Fitting a nanobody to a greasy groove on an NLP/P60 family protein

How does a small protein hold on to a surface that is mostly greasy, but edged with polar and charged groups? Oily side chains must be covered by something that likes oil, and any polar group buried along the way needs a partner. That is the problem posed by our target, an NLP/P60 family secreted protein from Actinomycetes. The binder is a nanobody, a single antibody domain that reaches out with three loops, CDR1 to CDR3. Everything here, the structures as well as the effects on binding, is a structure prediction model's reasonable guess, and nothing has been measured.

Target: MGGDGPGSYDCSGLTQAAWRSAGVSLPRTTYTQINAGTRVPRSGLAPGDLVFFYSGVSHVGLYIGGGKMIHAPRPGAPVRVAPIDEMPFAGATRPA
Starting nanobody: QVQLVESGGGLVQAGGSLRLSCAASGSTSSIEITGWYRQAPGKQRDFLAVILRSGSTYYADSVKGRFTISRDNAKNTAYLQMNSLKVEDTAVYYCAAFAALSPFSVYWGQGTQVTVSS

Residues are numbered straight along each chain, not by an antibody scheme. On the target, Leu62, Ile64 and Ile70 form the greasy middle, with Leu26, Pro27 and Pro47 in nearby loops. Thr29, Thr30 and Gln33 offer polar groups on a helix, and Arg80 brings positive charge.

In the starting model, the binder's Ile33 and Leu52 cover Ile70, Val50 covers Ile64, and Phe98 and Phe104 spread over the rest of the greasy middle. The side chain of binder Tyr37 hydrogen-bonds to the backbone of Ile64. Each step edits the best design so far, and its edits are kept only if binding is predicted to improve.

1. We begin in CDR2 with Val50Asp/Leu52Arg. All told, the Val50Asp/Leu52Arg variant is predicted to bind the target far more weakly, so the start stays. Val50 sat on the target's Ile64 and Leu52 on its Ile70. The model finds no reliable position for either replacement. Presumably, charged side chains pay too much to sit against oily ones, though the pair can't tell us which edit costs more.

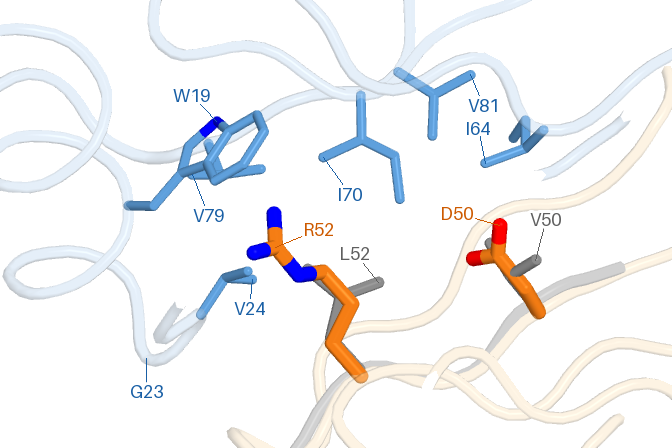
Close-up of Leu52Arg and Val50Asp laid onto the earlier design's pose, old side chains gray, new ones orange, and target residues including Ile64, Ile70 and Val79 blue. Only one of the repeated predictions is pictured each time, with dashes for its possible hydrogen bonds; a bond that most other predictions lack is treated as absent in the text.

2. The next edit is Leu52His, alone. Effect on affinity, Leu52His: detrimental, by the model's estimate, and the best design so far is unchanged. Leu52 had been covering the target's Ile70, and His52 can't be placed with confidence. Histidine is more polar than leucine, which probably suits this oily neighbor less well.

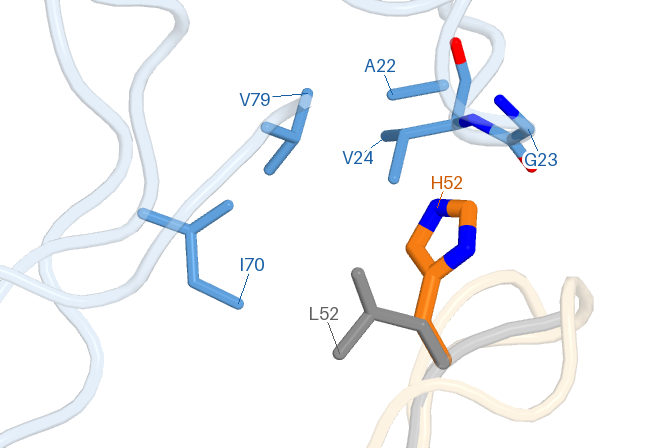
Close-up of Leu52His laid onto the earlier design's pose, with target residues including Val24, Ile70 and Val79.

3. Now three edits, one in each CDR: Ile33Leu/Arg53Asn/Phe98Asn. On the target, this is a probable impairment, and a large one; none of the three is kept. Ile33 had touched the target's Ile70, and Phe98 had covered Pro47, Gly48 and Ile64, while Arg53 had no steady contact. None of the new side chains settles. Swapping a big aromatic ring for small, polar asparagine is a likely cost, but the three were never separated.

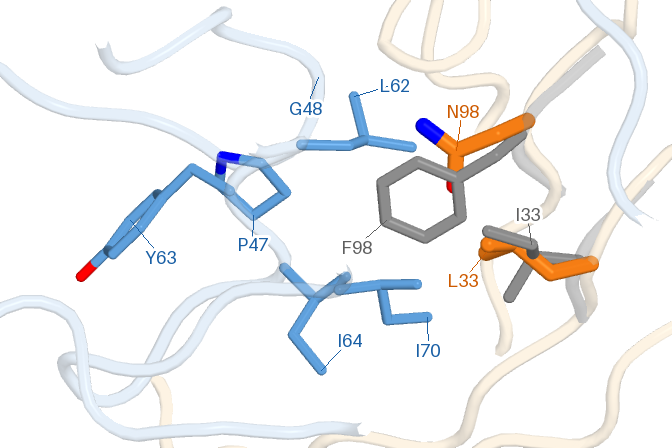
Close-up of Phe98Asn and Ile33Leu laid onto the earlier design's pose, with target residues including Pro47, Leu62, Ile64 and Ile70.

4. In CDR1 we try Glu32Leu. Variant Glu32Leu, scored against the target: a predicted loss in affinity, so Glu32 stays. The old glutamate only grazed the target's Gly23, Val24 and Ser25, and the model is unsure where the leucine goes. With so little contact before and none we can trust after, the contacts don't explain this loss.

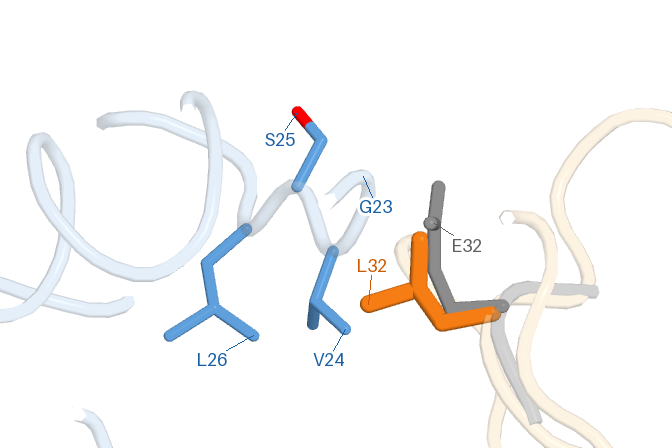
Close-up of Glu32Leu laid onto the earlier design's pose, with target residues Gly23, Val24, Ser25 and Leu26.

5. The same position returns with a partner in CDR2: Glu32Val/Ser54Ala. As far as binding the target goes, Glu32Val/Ser54Ala is expected to be detrimental, and the best design so far stands. Glu32 had its light touch on the target's Gly23 to Ser25, Ser54 had no lasting contact, and neither new side chain is placed reliably. Again, the contacts offer no clear reason.

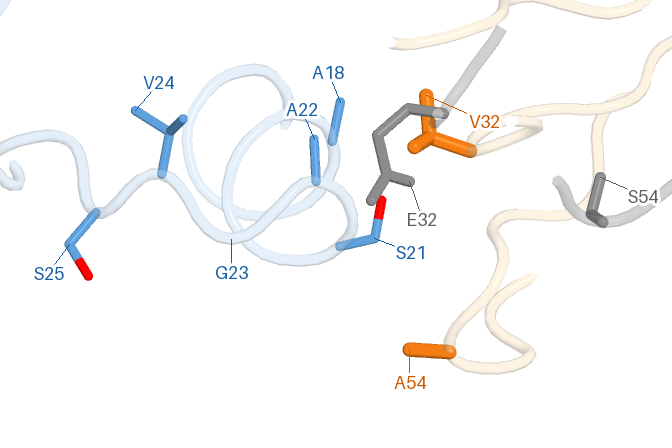
Close-up of Glu32Val and Ser54Ala, with target residues including Ala22, Gly23, Val24 and Ser25.

6. Three edits again: Ser54Thr/Phe98Thr/Phe104Tyr. Comment attached to this set: it seems to hurt binding, and badly, in the model's view. It is set aside. Phe98 had covered the target's Pro47, Gly48 and Ile64, and Phe104 its Leu26 and Leu62. All three replacements are left without a trustworthy position. Threonine is much smaller than phenylalanine and has no ring, so lost coverage at 98 may be part of the cost, but the set doesn't isolate it.

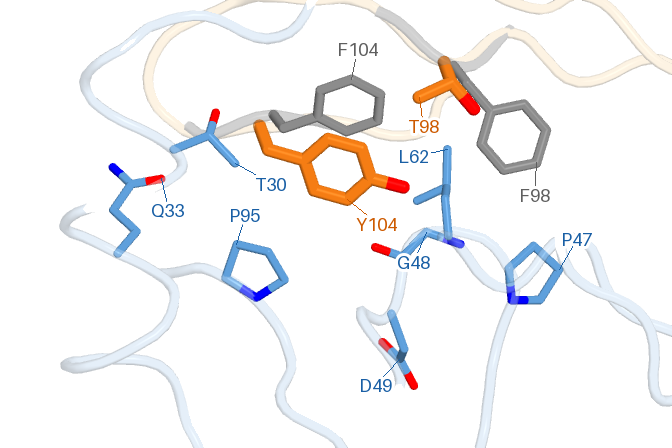
Close-up of Phe104Tyr and Phe98Thr laid onto the earlier design's pose, with target residues including Gln33, Pro47, Gly48 and Leu62.

7. Back to CDR1 for a single edit, Ile33Lys. All told, the Ile33Lys variant is predicted to bind the target far more weakly, and Ile33 remains. Isoleucine had rested on the target's Ile70; the lysine finds no dependable place. This edit stands alone, so the loss belongs to it. The likely reason is a positive charge set against a greasy surface.

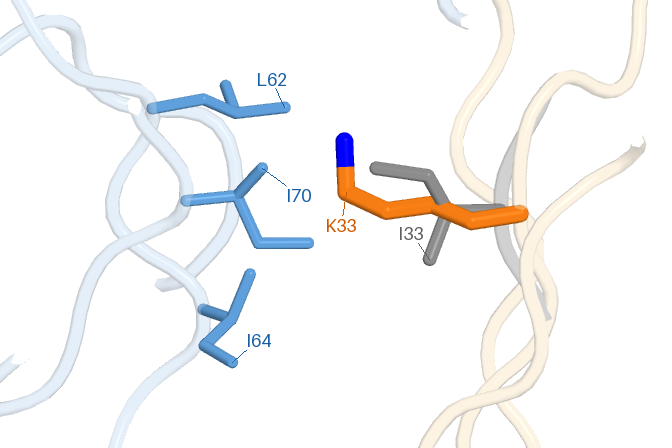
Close-up of Ile33Lys laid onto the earlier design's pose, with target residues Leu62, Ile64 and Ile70.

8. Here we edit CDR2 and CDR3 together: Tyr58Phe/Ala100Asp. Effect on affinity: detrimental, as modelled, and neither edit is carried forward. Tyr58 touched the target's Arg80 and Val81, and its side chain hydrogen-bonded to the backbone of Val79. Phe58 still covers all three residues but, lacking the hydroxyl, can't make that bond. Asp100 just brushes the target's Pro27, much as Ala100 did. The missing bond is a plausible cause, though the aspartate may share the blame.

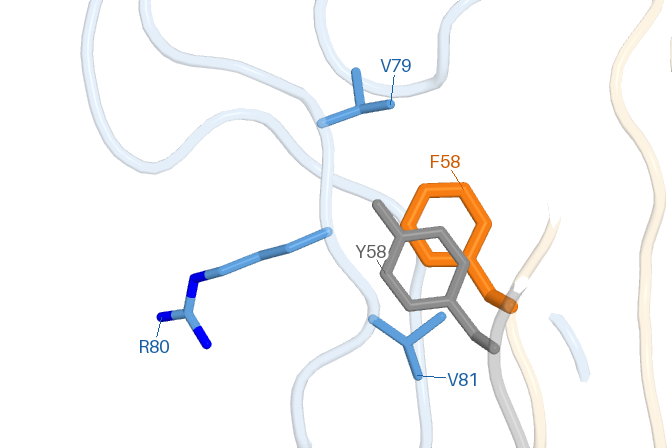
Close-up of Tyr58Phe, with target residues Val79, Arg80 and Val81.

9. Two CDR3 aromatics change at once: Phe98Ile/Phe104Asn. On the target, the pair is a probable impairment, again a large one, and both phenylalanines stay. They had covered the target's Pro47, Gly48 and Ile64 from position 98, and Leu26 and Leu62 from 104. Neither new side chain has a clear position. Both edits give up an aromatic ring, and asparagine adds polarity, which probably leaves the greasy middle less well covered.

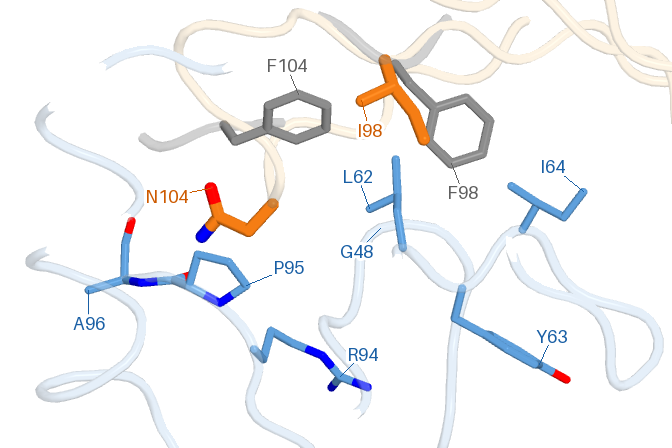
Close-up of Phe104Asn and Phe98Ile laid onto the earlier design's pose, with target residues including Gly48, Leu62, Ile64 and Pro95.

10. The next set is Leu52Phe/Ser102Arg/Phe104Leu. The variant, scored against the target, shows no real change in predicted affinity, so the best design so far stays as it was. The contacts do move. Phe52 keeps the target's Ile70 and adds Leu14, Arg102 rests on Ala22 and Gly23, and Tyr58 gains Lys68. Leu104, however, leaves Leu26 and Leu62 for Ala18 and Trp19. Gains and losses may simply cancel.

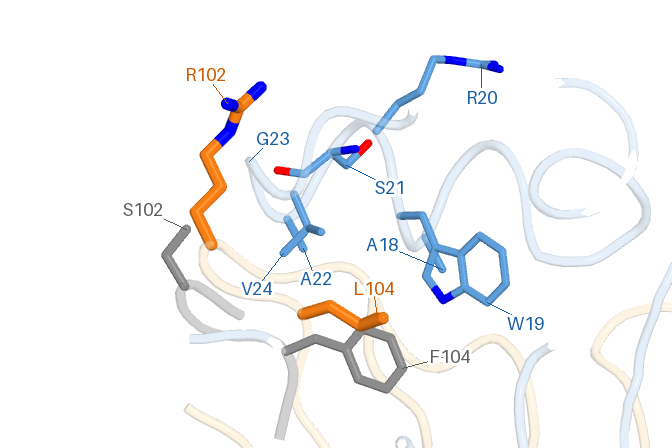
Close-up of Phe104Leu and Ser102Arg, with target residues including Ala18, Trp19, Ala22 and Gly23.

11. Phe98Trp/Ser102Thr keeps an aromatic at 98 but makes it larger. As far as binding the target goes, the pair is predicted to be detrimental, and it is dropped. Phe98 had covered the target's Pro47, Gly48 and Ile64, while Ser102 only grazed Thr29. Neither replacement is placed with confidence. Tryptophan may be too bulky for the space phenylalanine filled, but the threonine came along too.

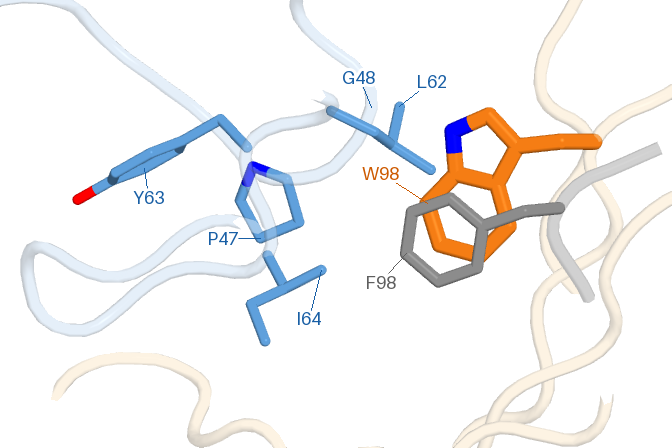
Close-up of Phe98Trp, with target residues Pro47, Gly48, Leu62, Tyr63 and Ile64.

12. Position 33 again, now Ile33Phe. Comment attached to Ile33Phe: it seems to help binding, according to the model, and Phe33 joins the best design so far. Where isoleucine touched only the target's Ile70, phenylalanine reaches Trp19, Val24, Leu62 and Ile70. The edit is alone, so the gain is its own, and a larger greasy ring covering more of a greasy surface is the likely reason.

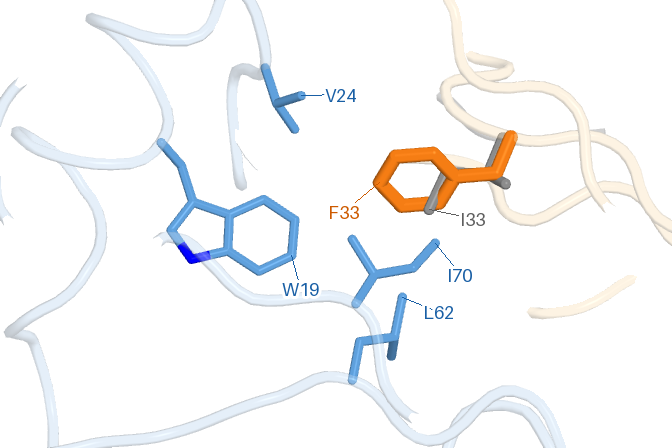
Close-up of Ile33Phe, with target residues Trp19, Val24, Leu62 and Ile70.

13. On top of Phe33 come Glu32Leu/Phe33Tyr/Leu101Ala. All told, this variant is predicted to bind the target more strongly, and all three edits are kept. Leu32 now rests on the target's Val24. Tyr33 holds Trp19, Leu62 and Ile70 but gives up Val24. Ala101 lightly touches Thr30 and Gln33 instead of Pro27, and the unchanged Phe98 gains Leu62. Glu32Leu looked harmful by itself on the starting design, so its surroundings seem to matter. Which edit helps here remains open.

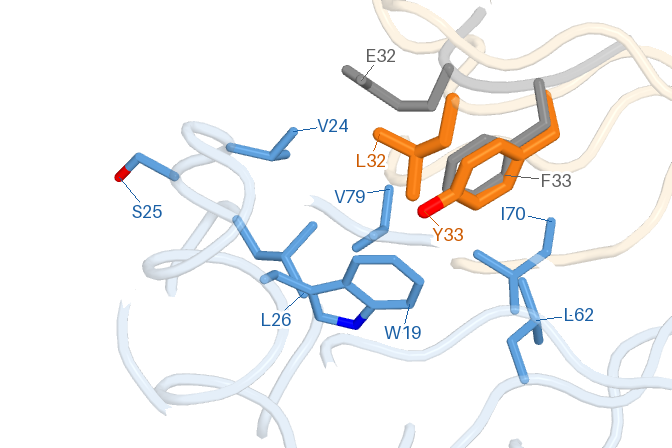
Close-up of Phe33Tyr and Glu32Leu, with target residues including Trp19, Val24, Leu62 and Ile70.

14. One edit follows, Tyr33Arg. Effect on affinity, Tyr33Arg: strongly detrimental, the model expects, and Tyr33 stays. The tyrosine had covered the target's Trp19, Leu62 and Ile70, and the arginine has no position we can rely on. As with lysine here earlier, a positive charge probably sits badly against this greasy surface.

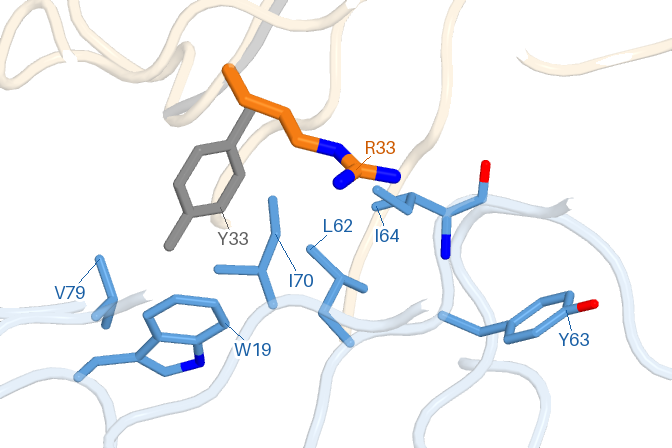
Close-up of Tyr33Arg laid onto the earlier design's pose, with target residues including Trp19, Leu62, Ile64 and Ile70.

15. We turn to CDR2 and CDR3 with Arg53Asn/Pro103Tyr. On the target, this is a probable improvement, and both edits are carried forward. Position 53 has no steady contact before or after. Pro103 only skimmed the target's Gln33, whereas Tyr103 rests firmly on it. The backbone of binder Ala101 also gains a hydrogen bond to Thr29, and Phe104 adds Gly48. The larger tyrosine is the likelier source of the gain, but the two edits weren't tested apart.

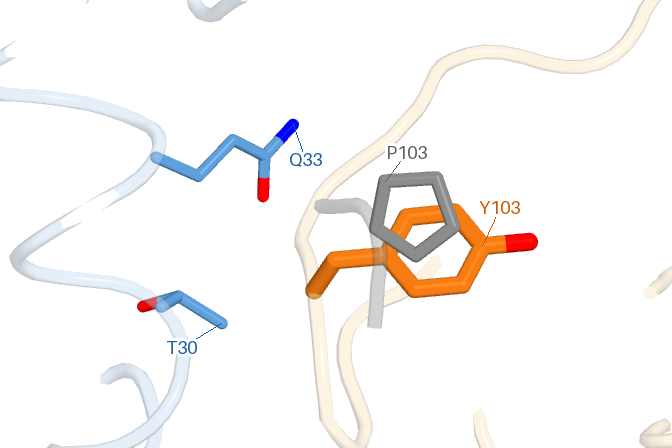
Close-up of Pro103Tyr, with target residues Thr30 and Gln33.

16. Last come Leu52Phe/Ala101Leu/Tyr103Pro. The variant, scored against the target, shows a large predicted loss in affinity, and none of it is kept. Leu52 had covered the target's Ile70 and Val79, the backbone of Ala101 had bonded to Thr29, and Tyr103 had rested on Gln33. No replacement finds a secure position. Losing the tyrosine's contact may contribute, but three edits changed together.

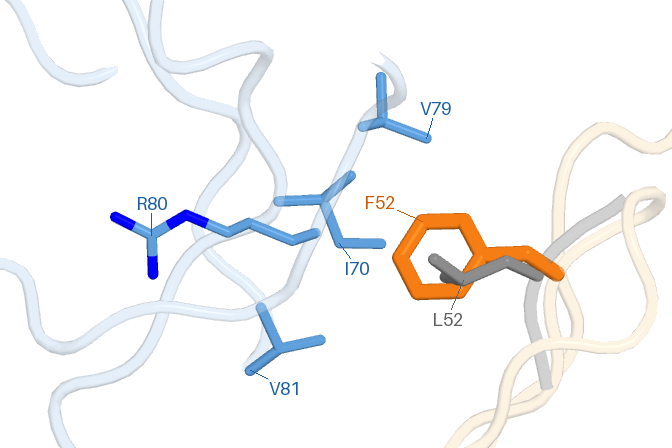
Close-up of Leu52Phe laid onto the earlier design's pose, with target residues Ile70, Val79, Arg80 and Val81.

So the best design overall is the one from step 15. It carries Glu32Leu, Ile33Tyr, Arg53Asn, Leu101Ala and Pro103Tyr, and is predicted to bind far better than the start, with moderate confidence in its interface.

Best design: QVQLVESGGGLVQAGGSLRLSCAASGSTSSILYTGWYRQAPGKQRDFLAVILNSGSTYYADSVKGRFTISRDNAKNTAYLQMNSLKVEDTAVYYCAAFAAASYFSVYWGQGTQVTVSS

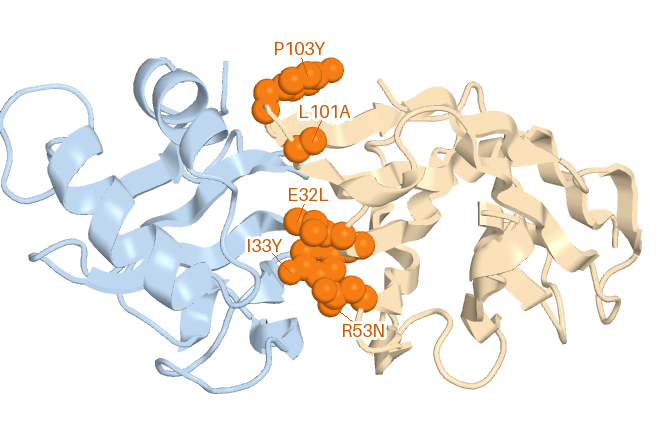
The whole complex, target pale blue and binder pale orange, with the side chains that differ from the start shown as orange spheres.

What does this target want from a binder? The predictions favor a large aromatic at position 33, over the target's Leu62 and Ile70. Phenylalanine helped there alone, tyrosine did well in company, and lysine and arginine each failed alone. At 52 they favor leucine against Ile70: histidine did worse alone, arginine fared badly in a pair, and phenylalanine never brought a gain. Val50, on Ile64, is best left greasy, though aspartate was tried only alongside another charge.

In CDR3, phenylalanine is the safest choice at 98 and 104. No replacement at either brought a predicted gain, though each was tested in company. Tyrosine at 103 looks useful against Gln33, and Tyr58 seems worth keeping for its hydroxyl, both with the same caution. Leucine at 32 appears to depend on its neighbors. Above all, the predictions advise against putting charge over the greasy middle.